# A minibinder on a MobA-like NTP transferase domain

The starting design was a 67-residue helical minibinder that lay mainly across surface loops of its target, a MobA-like NTP transferase domain-containing protein from Actinomycetota. Every structure and effect on binding described here was computed, and none was measured.

Target sequence: MLDAVILAGGSSSRFGSNKMLYPVDGIPMAAKVAQNMNDLGTVLLIGASVDDAKLISIETYSGPNEGQGPLGALVDALDNSNAEFLLVSPCDTPFFEKQDFSKLIEELGPETDVAVARDERNHWLLSCWRISTSLKHLEIMFSQGERAIHRAVVGLRIVEVQFSEGKTRNINTQIDLSN

Starting binder sequence: SEEMAREFAEALKRAGLLDESYEFESSDDLIEFAYDDGFTKEDALEVVQENGADWDKEDFYEWWDSQ

Predicted structure:
Amino acid sequence: MLDAVILAGGSSSRFGSNKMLYPVDGIPMAAKVAQNMNDLGTVLLIGASVDDAKLISIETYSGPNEGQGPLGALVDALDNSNAEFLLVSPCDTPFFEKQDFSKLIEELGPETDVAVARDERNHWLLSCWRISTSLKHLEIMFSQGERAIHRAVVGLRIVEVQFSEGKTRNINTQIDLSN
Amino acid sequence: SEEMAREFAEALKRAGLLDESYEFESSDDLIEFAYDDGFTKEDALEVVQENGADWDKEDFYEWWDSQ
Repeated sequence: MLDAVILAGGSSSRFGSNKMLYPVDGIPMAAKVAQNMNDLGTVLLIGASVDDAKLISIETYSGPNEGQGPLGALVDALDNSNAEFLLVSPCDTPFFEKQDFSKLIEELGPETDVAVARDERNHWLLSCWRISTSLKHLEIMFSQGERAIHRAVVGLRIVEVQFSEGKTRNINTQIDLSN
Repeated sequence: SEEMAREFAEALKRAGLLDESYEFESSDDLIEFAYDDGFTKEDALEVVQENGADWDKEDFYEWWDSQ
């Protein structure tokens, strides 16, 4: 069983407050991302306002760590799910398609805790997590004051799944959308 | 400030958080990567200081806060 989340908190300052609603190919960016995930698991937004979520007809959840950065949002998403696995995406990577997400899921084997998309760097918010092992670990790290995901995952069994940068490309400015 | 962005990127490469081949188009792209990972400016300064850059703390925080 797999649940899917789109992390909507922490919008880029260069985009303003409504990055997830900005249209990509005629549909809101977060809705585009959700289309690439919908067949794999039920999609939930994390940290979006109720009004913004309603505009794209996707439910939102805000947990107790709201406003405390992406690790807090990840912990909230893991803790909220009753599935075995959690598929994660930010709202601003519309080029990561269903087959790319499927590859993350497939590479997460029985001896790994997280599969992360990598190009020249790890994209911790493009990832698939084994909830039973990763939640307990990340909760401890977060409760101890950790906020950086690259440090919080130390001690988990990680598989880095290679992608081209075209697949992992996020949209940070409106100029990025013209290409 | 482009020098600070370059030094931060080089420190991340030395720390193994970026491939040696990494190229950013602007300091904004690098900062967005750091925020998405959850870096605070204190975390970023620590990476820079541990990986050979000798930047003044106040100057680094001023640069970081201006992004």

A binder loop ran along target residues R118 to R121, with binder D19 forming a salt bridge to target R118 and binder L18 resting against target R121. The binder's second helix set D28 against target R14, E32 against target N172, F33 against target R121 and D37 against target I149 and H150. Binder L17 and F39 also leaned on that histidine, while D43, in the third helix, paired with target R151.

Each variant was made from the running best, initially the starting design, and all replacements were in the binder.

## The second helix and the loop before it

D37K was predicted to be strongly unfavorable for binding the target. Binder D37 had hydrogen-bonded to both the backbone and side chain of target H150, while its own backbone bonded to that of target I149. The variant could not be placed reliably. A lysine side chain cannot accept hydrogen bonds as a carboxylate does, which probably contributed.

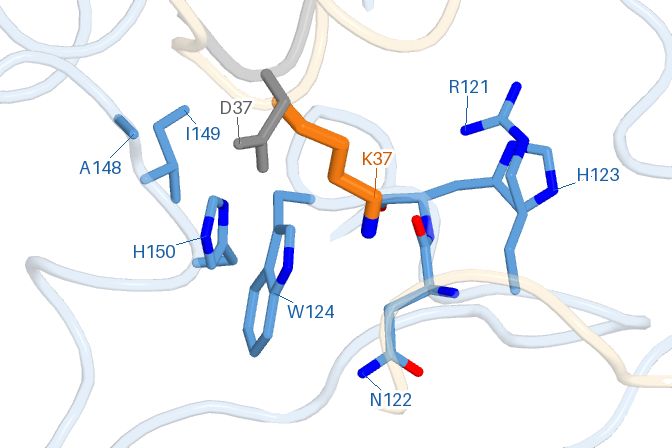
D37K overlaid on the earlier pose near target I149 and H150, with the old side chain gray, the new one orange and target residues blue. These views use one predicted model apiece and draw its polar contacts as dashes; the text goes by what most predictions agree on, which may be fewer bonds.

Between S21R and the running best, the predicted advantage lay heavily with the running best. Binder S21, in the loop, had donated a hydrogen bond to target E120. Arginine might have paired with that glutamate, but no dependable binding mode emerged, perhaps because it was too long for a contact made at serine's reach.

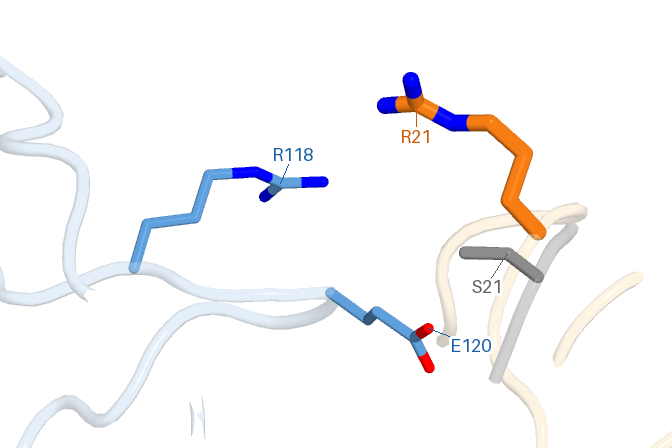
S21R beside target R118 and E120.

Introduced together into the running best, D29E and E32Y produced a large loss in predicted binding. On the binder's second helix, D29 had only grazed target N172, whereas E32 had rested against it. The variant's placement was uncertain, and the effect of the longer acid could not be separated from that of the aromatic ring.

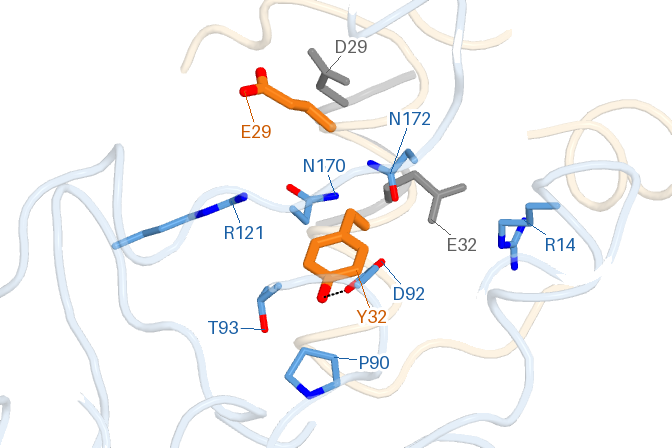
D29E and E32Y with target R14, D92, R121, N170 and N172.

D37F was computed to be unfavorable for binding. A phenyl ring can stack on a histidine, but it cannot reproduce the aspartate's hydrogen bonds to target H150, and no well-defined complex resulted. The loss was smaller than with lysine, although both results suggested a need for a short hydrogen-bond acceptor.

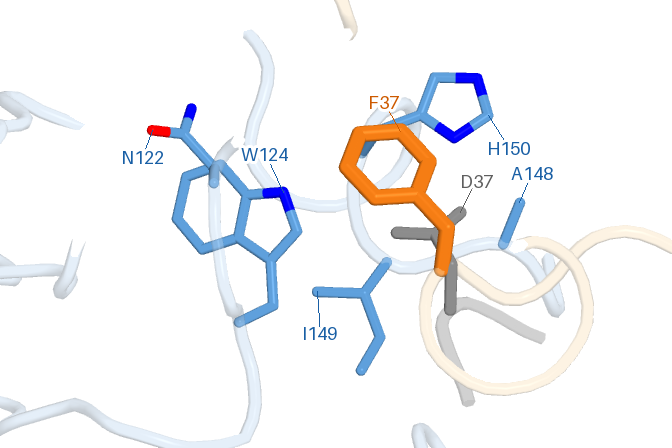
D37F overlaid on the earlier pose, near target W124, I149 and H150.

Set against the running best, the pair S21R and D28Y was at a large predicted disadvantage. It removed both the serine that bonded to target E120 and the helix aspartate that formed a salt bridge with target R14, leaving the binder without a clear position. Since S21R had been very damaging alone, the result said little about the tyrosine.

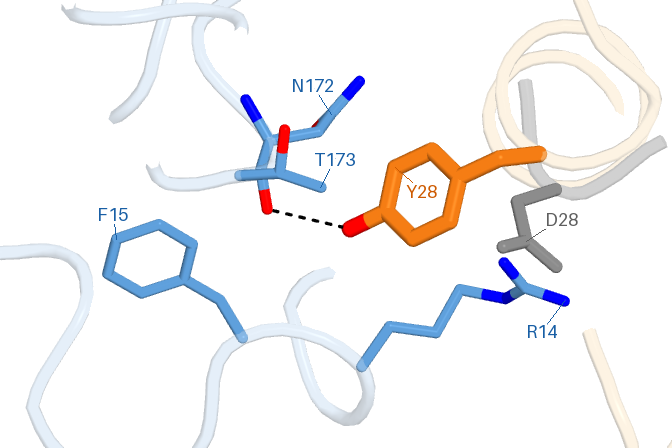
D28Y near target R14, F15, N172 and T173.

Placed in the running best, D36T caused a steep fall in modelled binding. Binder D36 had sat close to target D92, so removing its negative charge might have relieved a repulsion, yet the variant had no trustworthy pose. The contacts did not explain this. One possibility is that beta-branched threonine suited the second helix poorly.

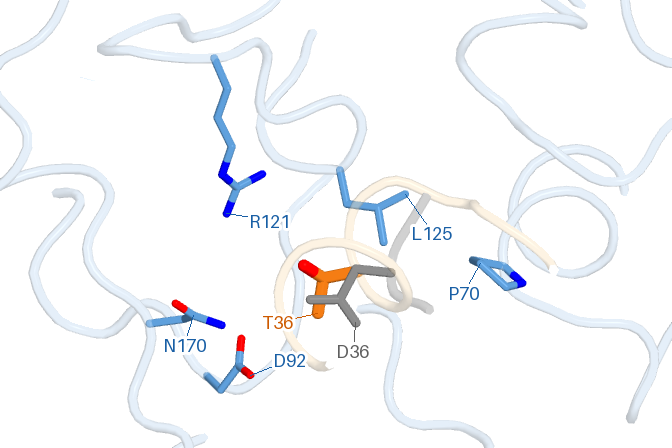
D36T among target P70, D92, R121, L125 and N170.

E23D had no appreciable predicted effect on binding. This binder loop residue only brushed target E120, whether as glutamate or aspartate. Shortening a peripheral side chain while keeping its charge apparently mattered little, and the replacement was not kept.

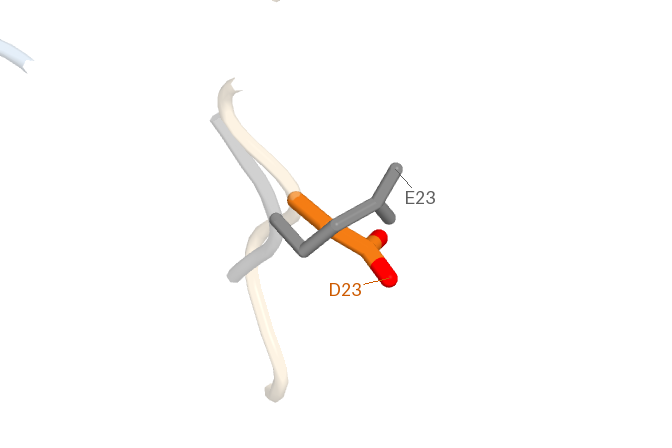
E23D, with no target residue near enough to be drawn.

Compared with a variant carrying D19E and G38V, the running best held a wide predicted lead. Binder D19 had combined its salt bridge to target R118 with a main-chain hydrogen bond to target E120. Binder G38, just past the second helix, had lightly touched target P70, R147 and A148. A longer acid could have misaligned the loop, or valine could have crowded a turn suited to glycine, but the unresolved complex left both possibilities open.

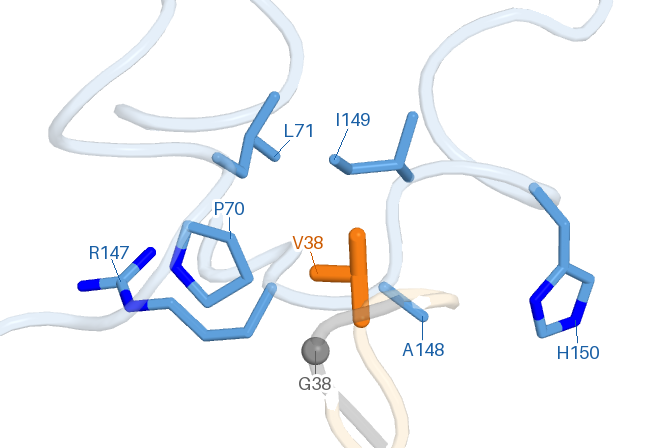
G38V overlaid on the earlier pose, near target P70, R147 and A148.

Introducing D28Q into the running best produced a large loss in computed binding. Glutamine remains polar but lacks the charge with which binder D28 had paired with target R14, and the variant found no convincing position. Made alone, this replacement suggested that the salt bridge was an important anchor.

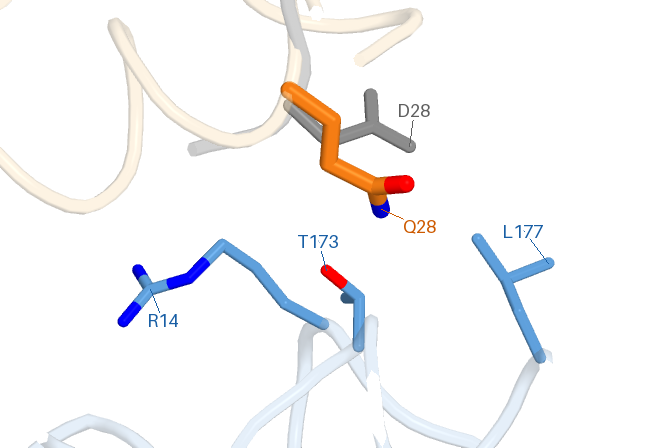
D28Q near target R14, T173 and L177.

## Around target R121 and D92

L18F was predicted to be favorable for binding, and the variant became the running best. Both leucine and phenylalanine at this binder loop position lay against target R121, but a flat aromatic face plausibly made a better partner for the arginine. Elsewhere, binder E32 gained contact with target N170 and binder D37 with target I149. Binder D43 lost its packing against target R151, along with its proximity to the like-charged target E146.

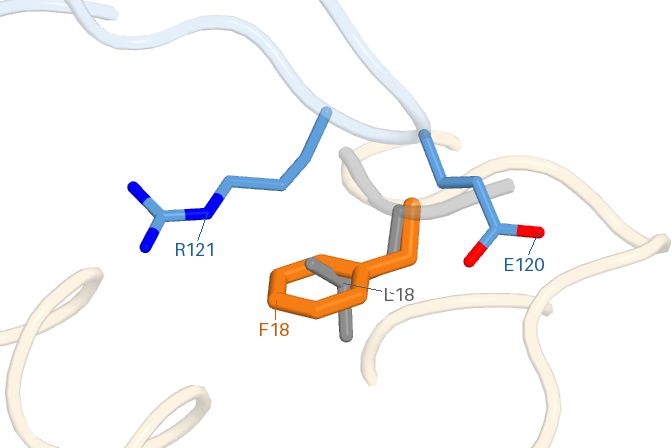
L18F beside target E120 and R121.

Between F33M and the new running best, the predicted advantage went decisively to the running best. Binder F33 had pressed on target R121 from the second helix, and with methionine the complex became uncertain. A flexible hydrophobic chain seemed unable to stand in for the ring.

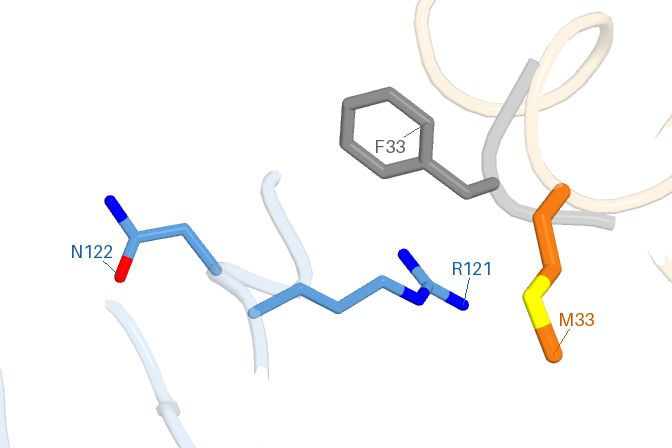
F33M beside target R121 and N122.

Added to the running best, F33L and Y35H brought a large drop in expected binding. The binder again lost the helix's ring against target R121, while its Y35 had only skimmed target P70. No reliable pose remained. Damage at position 33 would agree with the methionine result, though the histidine could have shared the blame.

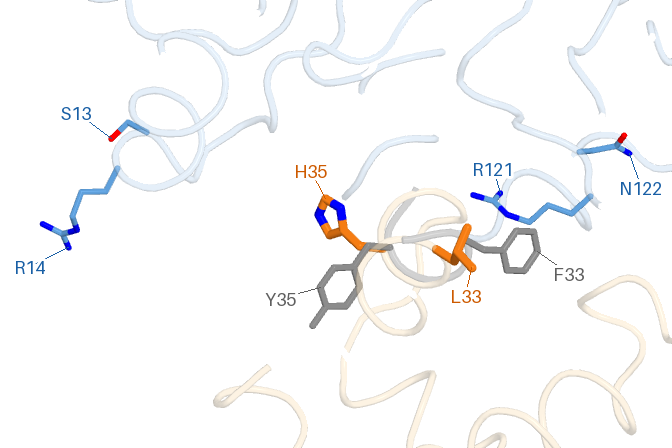
F33L and Y35H with target S13, R14, R121 and N122.

E32K was favorable for modelled binding and was carried forward alongside L18F. Binder E32 had hydrogen-bonded to target N170, but at the price of lying near the negative charge of target D92. Lysine gave up that hydrogen bond, stayed against the asparagine and formed a salt bridge with the aspartate. Turning repulsion into attraction was the likely source of the gain. Binder D37 also acquired a hydrogen bond to the backbone of target I149.

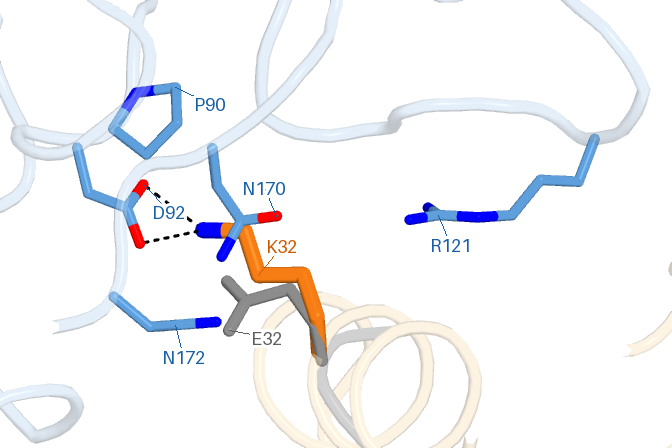
E32K with target D92, N170 and N172.

## The flanks of the second helix

Y35W and the running best finished level in predicted binding, so tyrosine stayed. In this running best, binder Y35 hydrogen-bonded to the backbone of target G9, G10 and S11. Tryptophan made only glancing contact with target S13 and P70, and the newly acquired bond from binder D37 to target I149 disappeared. The contacts did not reveal why these losses cost so little.

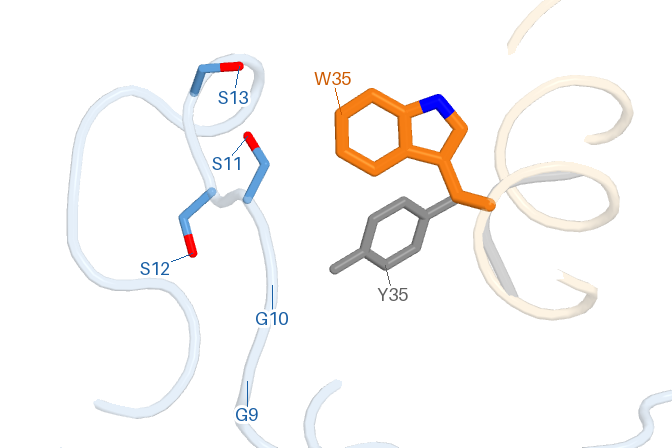
Y35W beside the target stretch from G9 to S13.

Introduced jointly into the running best, F33W and Y35W produced a gain in predicted binding, and both were kept. Binder W33 preserved the aromatic contact with target R121 and added a hydrogen bond to the backbone of target N122, something an indole NH can offer and a phenyl ring cannot. Binder W35 gave up tyrosine's bonds to the target backbone and lay against target R14.

Binder Y22 also gained packing and a hydrogen bond with target R121. On the other hand, binder K32 came near the like-charged target K19, and binder D37 lost some contact with target A148 and I149. Because Y35W alone had been neutral, the gain appeared to require F33W, either by itself or in cooperation with the second tryptophan.

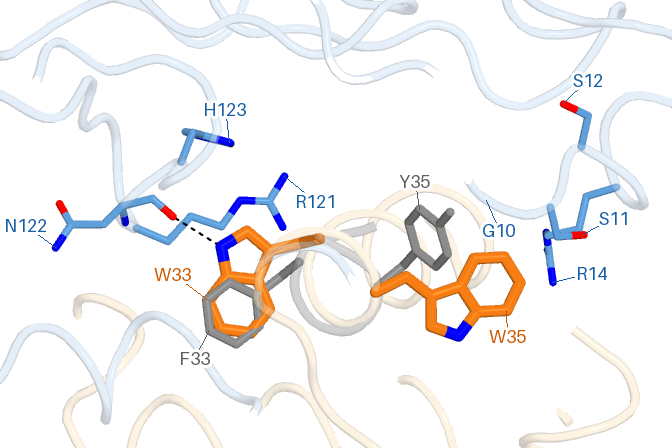
F33W and Y35W with target S11, R14, R121 and N122.

## Binder positions toward target R121 and R14

L30V had essentially no effect on computed binding and was set aside. Neither leucine nor valine at this position in the binder's second helix made a lasting contact with the target. Binder Y22 lost its hydrogen bond to target R121, and binder K32 its contact with target N172, suggesting that neither interaction was essential.

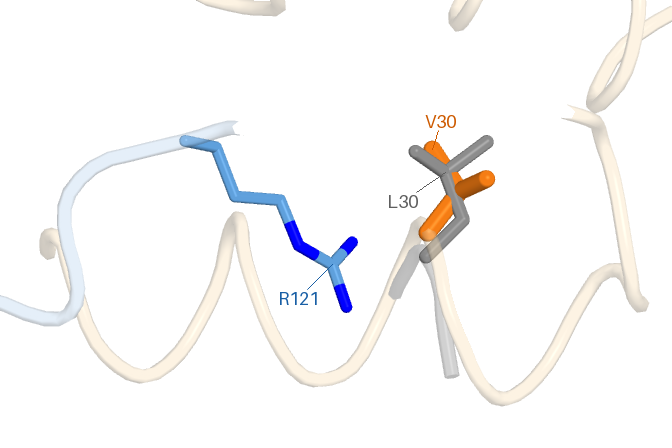
L30V with target R121.

The comparison of S66E with the running best was a predicted tie, and serine was retained. Binder S66, in the fourth helix, had just reached target R14, whereas glutamate made no persistent contact. The added charge presumably brought nothing because it did not settle into a salt bridge.

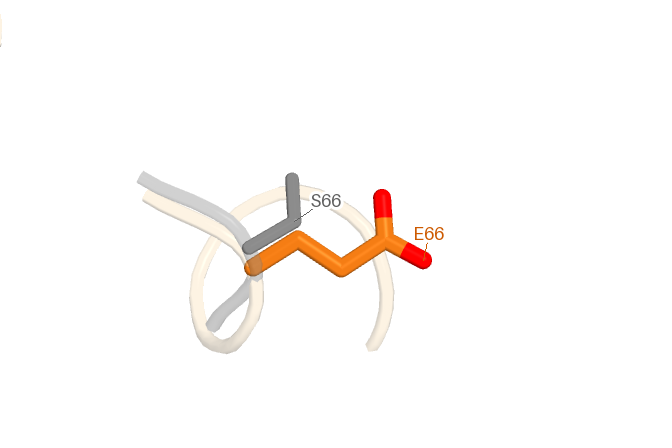
S66E, with no target residue close enough to show.

## The interface as a whole

The best design carried L18F, E32K, F33W and Y35W. It was predicted to bind far better than the starting design, with a confidently modelled interface.

Final binder sequence: SEEMAREFAEALKRAGLFDESYEFESSDDLIKWAWDDGFTKEDALEVVQENGADWDKEDFYEWWDSQ

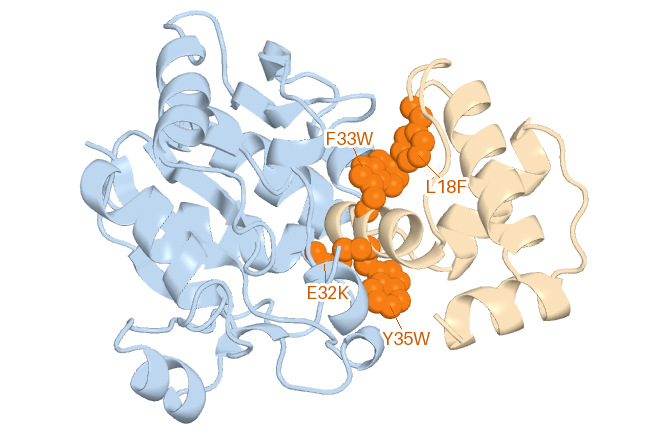
The final complex, with the target pale blue, the binder pale orange and the side chains of L18F, E32K, F33W and Y35W as orange spheres.

The predictions favored a binder that surrounded target R121 with aromatic rings: phenylalanine at binder position 18, tyrosine at 22 and tryptophan at 33, the last also bonding to the backbone of target N122. They favored lysine at binder position 32 opposite target D92, aspartate at 28 opposite target R14, and aspartate at 37 to accept hydrogen bonds from target H150. Binder position 35 accommodated tyrosine or tryptophan. Binder L17 and F39 against target H150, and the salt bridges from binder D19 and D43 to target R118 and R151, were present in both the first and final designs but were never tested singly.

The predictions disfavored neutralizing binder D28, putting lysine or phenylalanine at 37, or trading the ring at 33 for an aliphatic chain. Arginine at 21 and threonine at 36 also fared badly despite looking sensible on charge alone, as did the pairs D19E with G38V and D29E with E32Y. The replacements tried at binder positions 23, 30 and 66, which had little or no contact with the target, left predicted binding about where it was.